Reshaping a nanobody against an ArnR1-like winged helix protein

A binder for this site has to deal with two kinds of chemistry at once. Leucines, isoleucines and a phenylalanine offer greasy surface to bury, but they lie among lysines, an arginine and acidic residues, whose charges need either water or a partner. The target is an ArnR1-like winged helix-turn-helix domain-containing protein from an unclassified Methanothrix, possibly just one domain of it, and the binder is a nanobody of 117 residues.

Target sequence: MSLKRDKLDIICEILQRCVDGATKTSIVYKVNLNFRTVNPYLDLLMARGFLEMVPGSVKFYKTSPKGMKLLDELRSINADLKEIAESELVP

Starting nanobody: DVQLVESGGGVVQPGGSLRLSCVASGYTGFILYYGWYRQAPGKEREKVAHIGLLFPGEYADSAKGRFTISRDESKNTVYLQMNSLRPEDTAAYYCRAIRAKGGKSYWGQGTLVTVSS

In silico complex, binder last:
Amino acid sequence: MSLKRDKLDIICEILQRCVDGATKTSIVYKVNLNFRTVNPYLDLLMARGFLEMVPGSVKFYKTSPKGMKLLDELRSINADLKEIAESELVP
Amino acid sequence: DVQLVESGGGVVQPGGSLRLSCVASGYTGFILYYGWYRQAPGKEREKVAHIGLLFPGEYADSAKGRFTISRDESKNTVYLQMNSLRPEDTAAYYCRAIRAKGGKSYWGQGTLVTVSS
Repeated sequence: MSLKRDKLDIICEILQRCVDGATKTSIVYKVNLNFRTVNPYLDLLMARGFLEMVPGSVKFYKTSPKGMKLLDELRSINADLKEIAESELVP
Repeated sequence: DVQLVESGGGVVQPGGSLRLSCVASGYTGFILYYGWYRQAPGKEREKVAHIGLLFPGEYADSAKGRFTISRDESKNTVYLQMNSLRPEDTAAYYCRAIRAKGGKSYWGQGTLVTVSS
């Protein structure tokens, strides 16, 4: 992952895919990542309360109400503003 | 709509420490990123450090090893811990926030840091 704007796109995609619940395998496949790359994102989103693990015979990841709000807000960012925000993050 | 109020500036001797605070208010939702910037007299404003909602702090070369940025979501506050201060760190320090909703950028009014003997 070489571009910072790709990180926000990945976050949005994971949150979107998990709205109705998704397995890690489904997330990896749908987001076009690998298991090693996806784990840091899942851990971070769960640590911040945006994603929840639903217990059961198979582990499901579900976007929390807080995560739904973040997803909605991130979708309101237009390309010009997102590019400016990303560039301000590089010293 | 986002209001940023910096505090913690002052006069300190070389080698000393200061902790800057920036309190964000007047919004709902998430602040995607905070940044600390500084501007010395007659110089261009420069980025010192930034920290994301989901991503760790990053630093300009001039700040690495001496300054630490952190955020406390429960207080809507971002901090800049400045250690081993030098006369070259003398500047007005500004807080910047980028709101997740709409990606718009907001600036504080600044706090003065003077490093002199």

Nothing here is measured: the structures are computed, and the effect of each change is inferred from them. Residues are numbered sequentially along each chain, without an antibody numbering scheme. Every change is made in the binder, and each round is compared with the incumbent, the best design up to that point.

At the start, the binder's F30 in CDR1 lies against the target's F50, K66, K69, L70 and E73. In CDR2, L53, L54 and F55 cover a patch that includes the target's K7, I11, L44 and F50. CDR3 reaches the target's E73, S76, A85 and E88, and the framework residue Y37 also hydrogen bonds to that E88.

The first round combines H50R and L54F in CDR2, and the variant shows better predicted binding. H50 only grazes the target's E88 and P91, whereas the longer, positively charged arginine forms a salt bridge with E88 and a hydrogen bond to the backbone of A85. F54 keeps the leucine's contacts with the target's I11, L44 and F50, adds L45 and L70, and makes a backbone hydrogen bond to K7. A charge now meets its opposite and a larger ring covers more hydrophobic surface, though neither change can be credited alone. Both pass into the new incumbent.

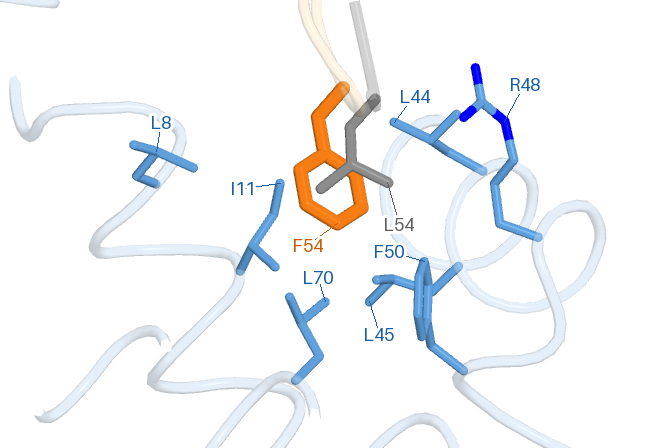
L54F among the target's L8, I11, L44, L45, R48, F50 and L70, with the old side chain in gray, the new one in orange and target residues in blue. The close-ups each come from a single predicted structure, whose polar contacts are dashed; some don't hold up in repeat predictions, and the text doesn't count them.

The K101R variant, changed in CDR3 and modelled with the target, is seemingly no different as a binder. Lysine rests against the target's E73, and arginine does the same while adding a salt bridge to D72. Elsewhere, the binder's K47 loses touch with the target's E88. An extra ion pair may be worth little when water competes for both partners. The incumbent stays.

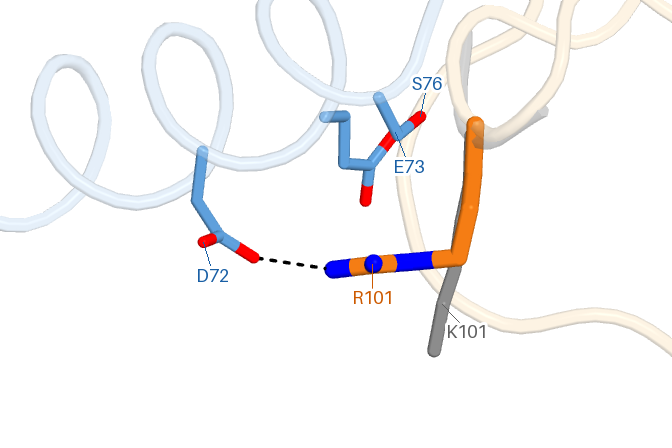
K101R beside the target's D72, E73 and S76.

With L32Y in CDR1, the binder is predicted to hold the target far less firmly. Leucine sits against the target's L8 and L74, while tyrosine keeps L8 but trades L74 for L81 and A85. The binder's own E73 gains a salt bridge to the target's K66, but its Y33 loses the target's A85, and its Y37 and K47 both lose E88. The bulky, polar-tipped ring probably fits poorly between the leucines and shifts the neighbouring contacts. L32 is kept.

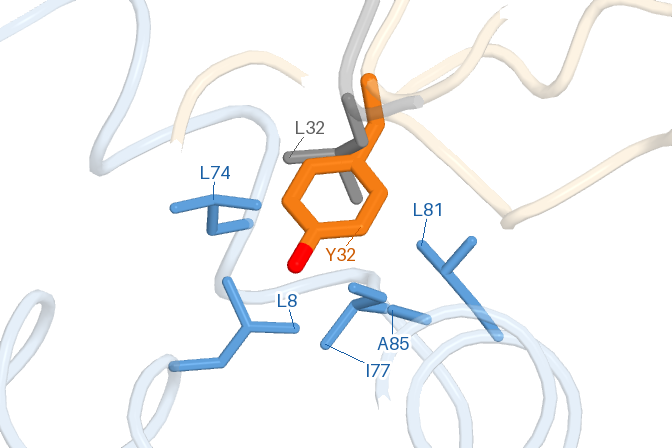
L32Y with the target's L8, L74, I77, L81 and A85.

The G102K variant, in CDR3, shows essentially unchanged predicted binding. Glycine and lysine make the same hydrogen bond to the target's S76, since it comes from the backbone, and the added side chain finds no partner. The binder's Y37 and R96 lose their bonds to the target's E88 at no evident cost. The change is not carried forward.

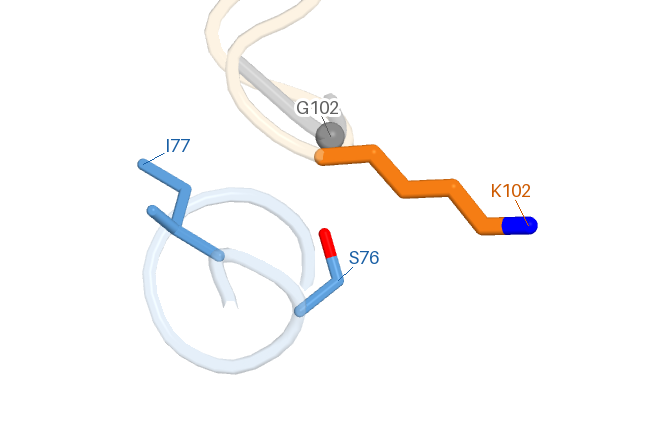
G102K next to the target's S76 and I77.

In the model, K101I seemingly makes a weaker binder. Isoleucine still touches the target's E73, but it puts a branched hydrocarbon beside an acid. The binder's I98 gains contact with the target's L89, and its Y37 loses the hydrogen bond to E88. Since arginine is tolerated at position 101 and isoleucine costs something, a long, positive side chain appears to suit this acidic stretch. Lysine remains.

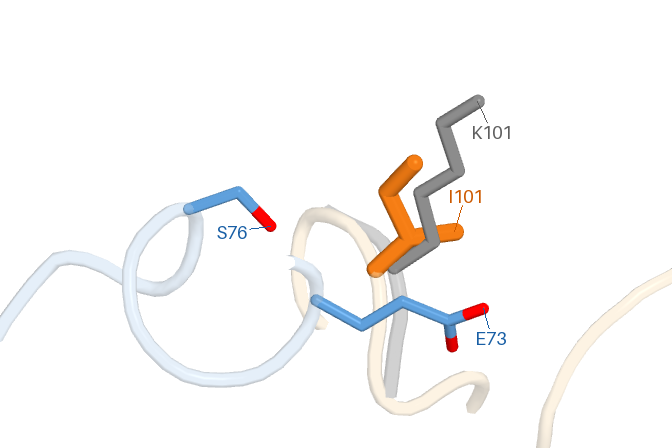
K101I near the target's E73 and S76.

With G29K in CDR1 and R50I in CDR2, the binder is expected to grip the target much less firmly. No reliable bound arrangement emerges, so there are no new contacts to inspect. In the incumbent, G29 just brushes the target's K69 and E73, and R50 bonds to its A85 and E88. Isoleucine can make neither of those side-chain bonds, and lysine adds bulk and charge where there was none. This round cannot divide the blame, and both changes are dropped.

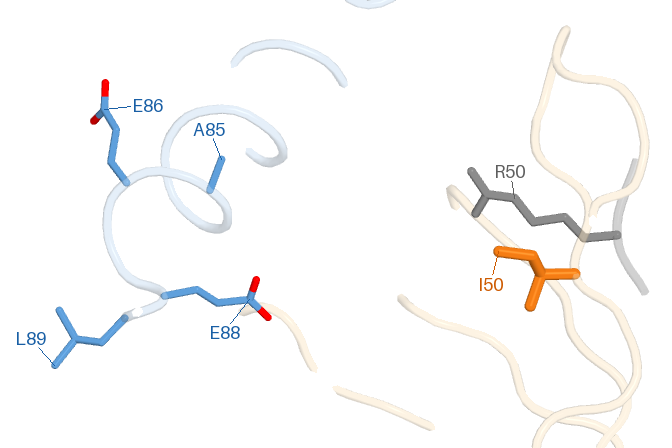
R50I with the target's A85, E86, E88 and L89.

The variant pairing Y33I in CDR1 with G103N in CDR3 shows poorer predicted binding. G103 scarcely reaches the target's I77, while asparagine lies against D80 and hydrogen bonds to it. Y33, however, rests on the target's A85, and isoleucine finds no lasting contact. The binder's Y37 and K47 also lose the target's E88, and R50 loses its bond to A85. One new hydrogen bond apparently fails to offset the loosening around the target's C-terminal end, although the two changes are not separated. Neither is kept.

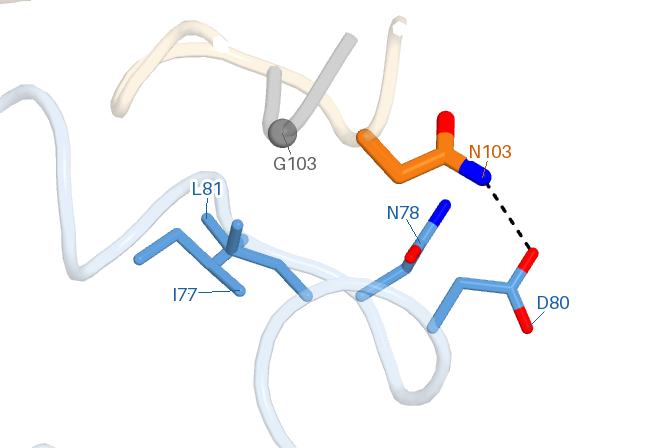
G103N facing the target's I77, N78, D80 and L81.

The modelled F55Y variant, changed in CDR2, is seemingly a stronger binder. The ring stays against the target's K7 and L8, and the added hydroxyl hydrogen bonds to D6. This probably helps because it satisfies a nearby polar group without giving up any packing. Y55 joins R50 and F54 in the incumbent.

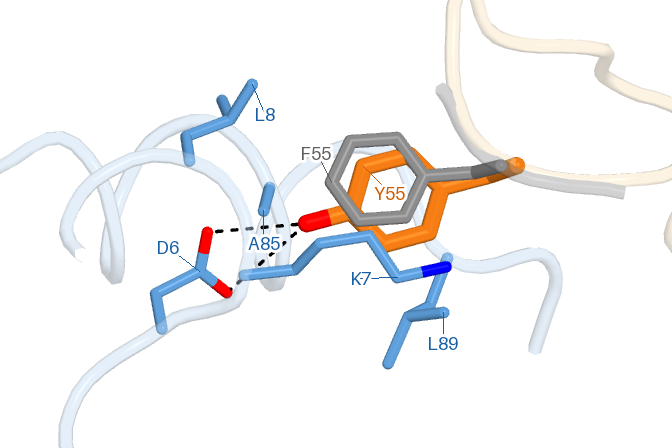
F55Y with the target's D6, K7, L8, A85 and L89.

With F30Q in CDR1, the binder is predicted to hold on far less firmly, and the model cannot place it with confidence. F30 lies against the target's F50, K66, K69 and L70, and its backbone hydrogen bonds to E73. Lysines are charged only at their tips, so their hydrocarbon stems can help form a greasy bed for a ring. Polar glutamine is presumably a poor substitute there. F30 stays.

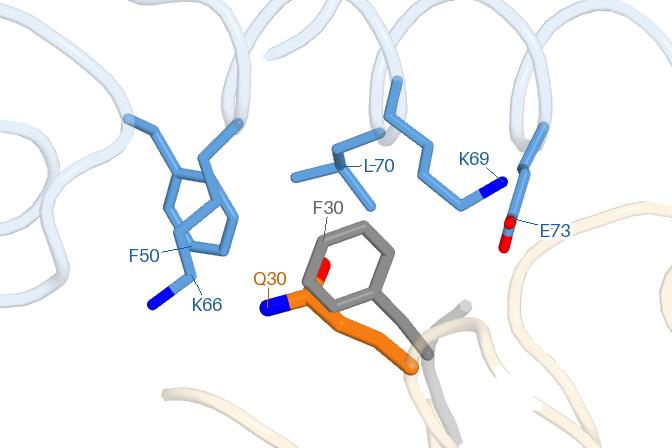
F30Q laid onto the earlier design's pose, with the target's F50, K66, K69, L70 and E73.

The Y59F variant, at the end of CDR2, shows about the same predicted binding. Tyrosine makes only glancing contact with the target's V90, and phenylalanine with P91. At this fringe of the interface the hydroxyl seems to matter little, and the incumbent stands.

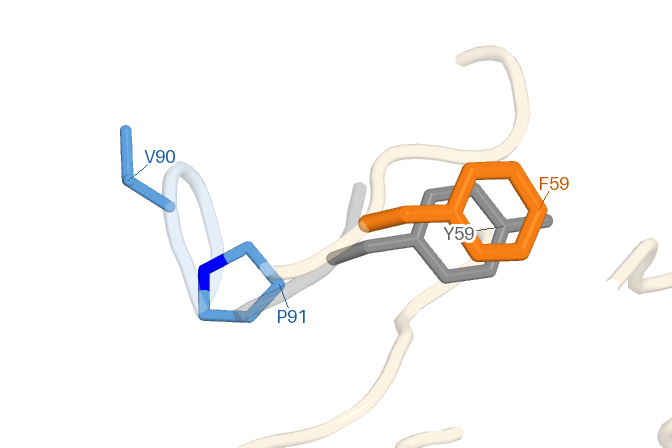
Y59F near the target's V90 and P91.

L53V in CDR2, modelled in complex, seemingly gives a much weaker binder, with no dependable placement on the target. In the incumbent, the steady contact of L53 is a backbone hydrogen bond to the target's R48. Valine could in principle make it too, so the contacts do not explain the loss. Branching closer to the backbone may disturb the loop that also carries F54 and Y55. Leucine is retained.

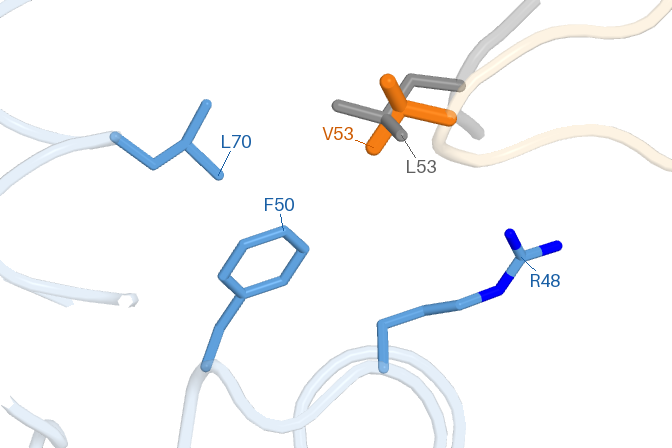
L53V with the target's R48, F50 and L70.

With Y55F in CDR2 and S105D in CDR3, the computed hold on the target is far weaker. Position 55 loses both its hydrogen bond to the target's D6 and its packing on K7 and L8. The binder's F54 loses its backbone bond to K7, while F30 gains packing on the target's E73. Neither serine nor aspartate at 105 contacts the target consistently. Removing the hydroxyl undoes an earlier gain, but phenylalanine packed here in earlier designs, so the aspartate may add indirect harm. Both changes are discarded.

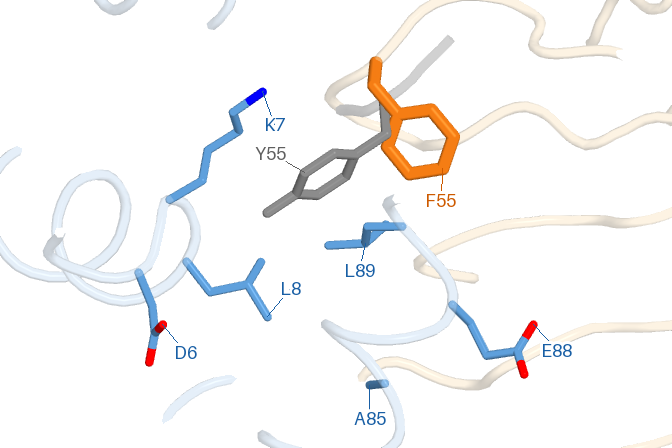
Y55F with the target's D6, K7, L8, A85, E88 and L89.

The variant carrying F30K in CDR1 and F54G in CDR2 shows far poorer predicted binding and no trustworthy complex. Lysine at 30 replaces a ring with a positive charge near the target's K66 and K69. Glycine at 54 removes the side chain that covers the target's L8, I11, L44, L45, F50 and L70. Either could plausibly be enough, and the incumbent keeps both phenylalanines.

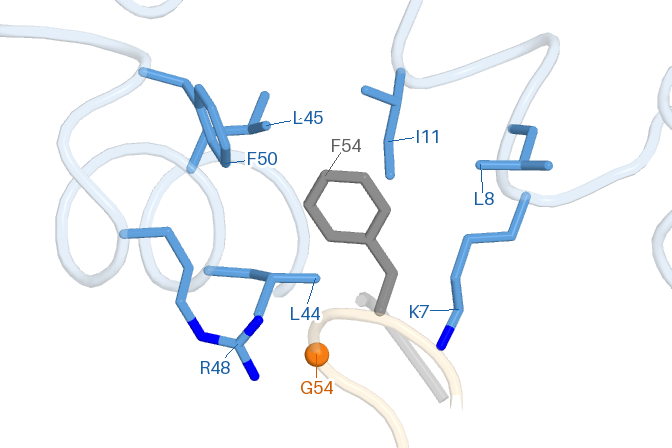
F54G laid onto the earlier design's pose, with the target's K7, L8, I11, L44, L45, R48 and F50.

The modelled F30I variant is seemingly a far weaker binder, and its position on the target is uncertain. Isoleucine is hydrophobic, but it is shorter than phenylalanine and lacks a flat face to span the target's F50, L70 and two lysines. Taken with the glutamine result, this suggests that position 30 depends on the size and shape of the ring as well as its greasiness. F30 stays.

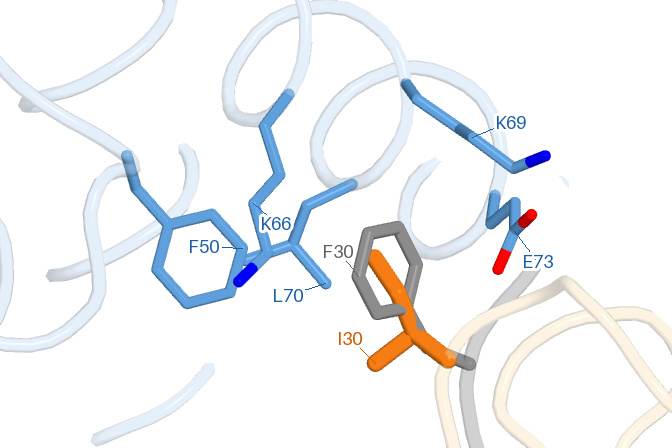
F30I among the target's F50, K66, K69, L70 and E73.

With T28P in CDR1 and Y55D in CDR2, the binder is predicted to hold the target about as firmly. T28 only skims the target's K69 and E73, whereas P28 makes a backbone hydrogen bond to K69. D55 gives up the tyrosine's packing and its bond to the target's D6, but forms a salt bridge with K7. The binder's Y27 gains a hydrogen bond to the target's E73, and its Y33 and I98 pick up L8 and I84 respectively. Gains and losses may cancel, so aspartate alone cannot be called equal to tyrosine. The incumbent is unchanged.

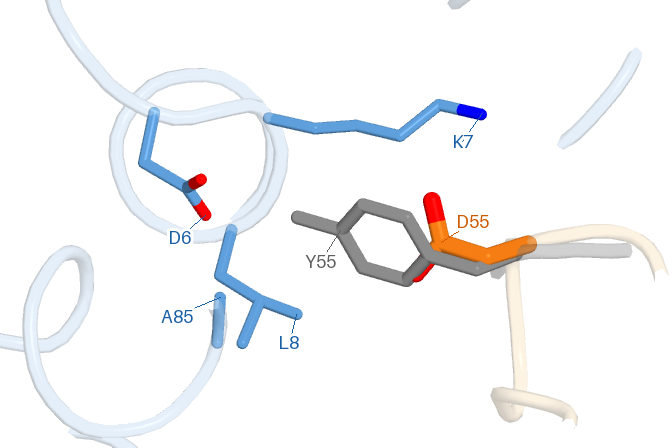
Y55D beside the target's D6, K7, L8 and A85.

The G29K variant, now on its own, shows far poorer predicted binding, and the model settles on no convincing complex. Glycine hardly meets the target's K69 and E73, but it permits backbone shapes that other residues resist, and it directly precedes the binder's F30. Lysine may distort that loop, or crowd and repel the target's K69. It could therefore account for the earlier loss alongside R50I, which leaves the effect of R50I unknown. Glycine is kept.

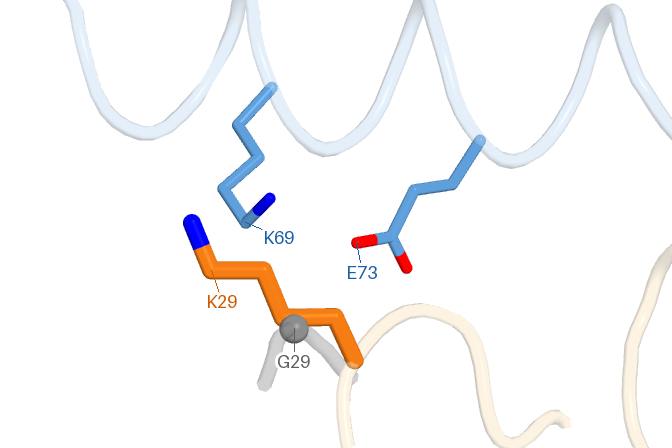
G29K laid onto the earlier design's pose, near the target's K69 and E73.

In the modelled complex, Y33F in CDR1 seemingly makes a stronger binder. Tyrosine lies against the target's I84, A85 and E88, while phenylalanine keeps only the two hydrophobic partners. The binder's L53 also gains packing on the target's F50. The hydroxyl has no hydrogen bond to the target, so removing it may ease burial of the ring, whereas isoleucine earlier failed to keep contact here. F33 enters the incumbent.

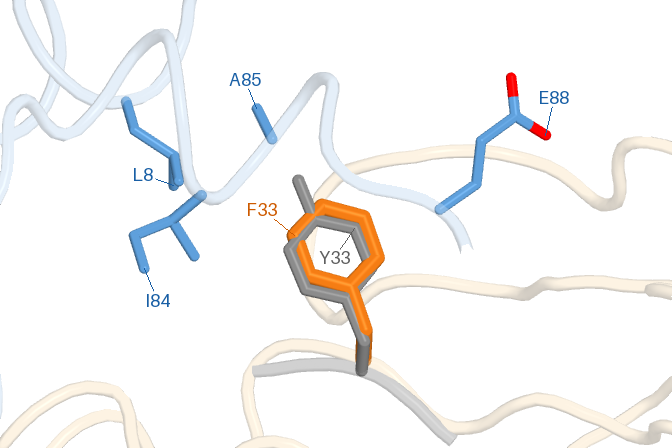
Y33F with the target's L8, I84, A85 and E88.

This last incumbent is the best design overall. It carries Y33F, H50R, L54F and F55Y, has a confidently modelled interface, and is predicted to bind far better than the starting nanobody.

Final nanobody: DVQLVESGGGVVQPGGSLRLSCVASGYTGFILFYGWYRQAPGKEREKVARIGLFYPGEYADSAKGRFTISRDESKNTVYLQMNSLRPEDTAAYYCRAIRAKGGKSYWGQGTLVTVSS

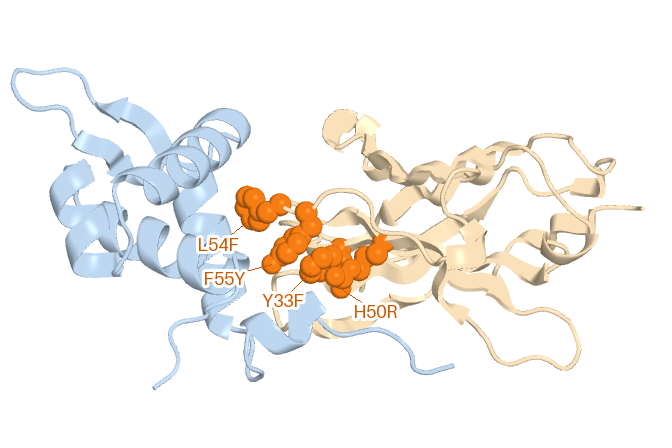
The whole final complex, with the target in pale blue, the binder in pale orange and the side chains at changed positions 33, 50, 54 and 55 as orange spheres.

For this target, the predictions favor aromatic rings on the hydrophobic patches. The binder's F30 covers the target's F50, L70 and the adjoining lysines. Its F54, adopted together with R50, spans the patch around the target's I11, L44 and L45, and its F33 lies on I84 and A85. A ring hydroxyl is favored where it has a partner, as the binder's Y55 has in the target's D6, and disfavored at positions 32 and 33.

Near the target's acids, the predictions favor positive side chains: lysine or arginine at binder position 101 by the target's E73, and probably arginine at 50. In the final model that arginine bonds to the target's A85 backbone, while the framework's K47 pairs with E88. Binder positions 59 and 102 tolerate the changes tried but gain nothing from them. The changes to avoid are a non-aromatic residue at 30, lysine in place of G29, tyrosine in place of L32 and valine in place of L53, so even residues with few contacts, or a swap that looks conservative, call for care in these two loops.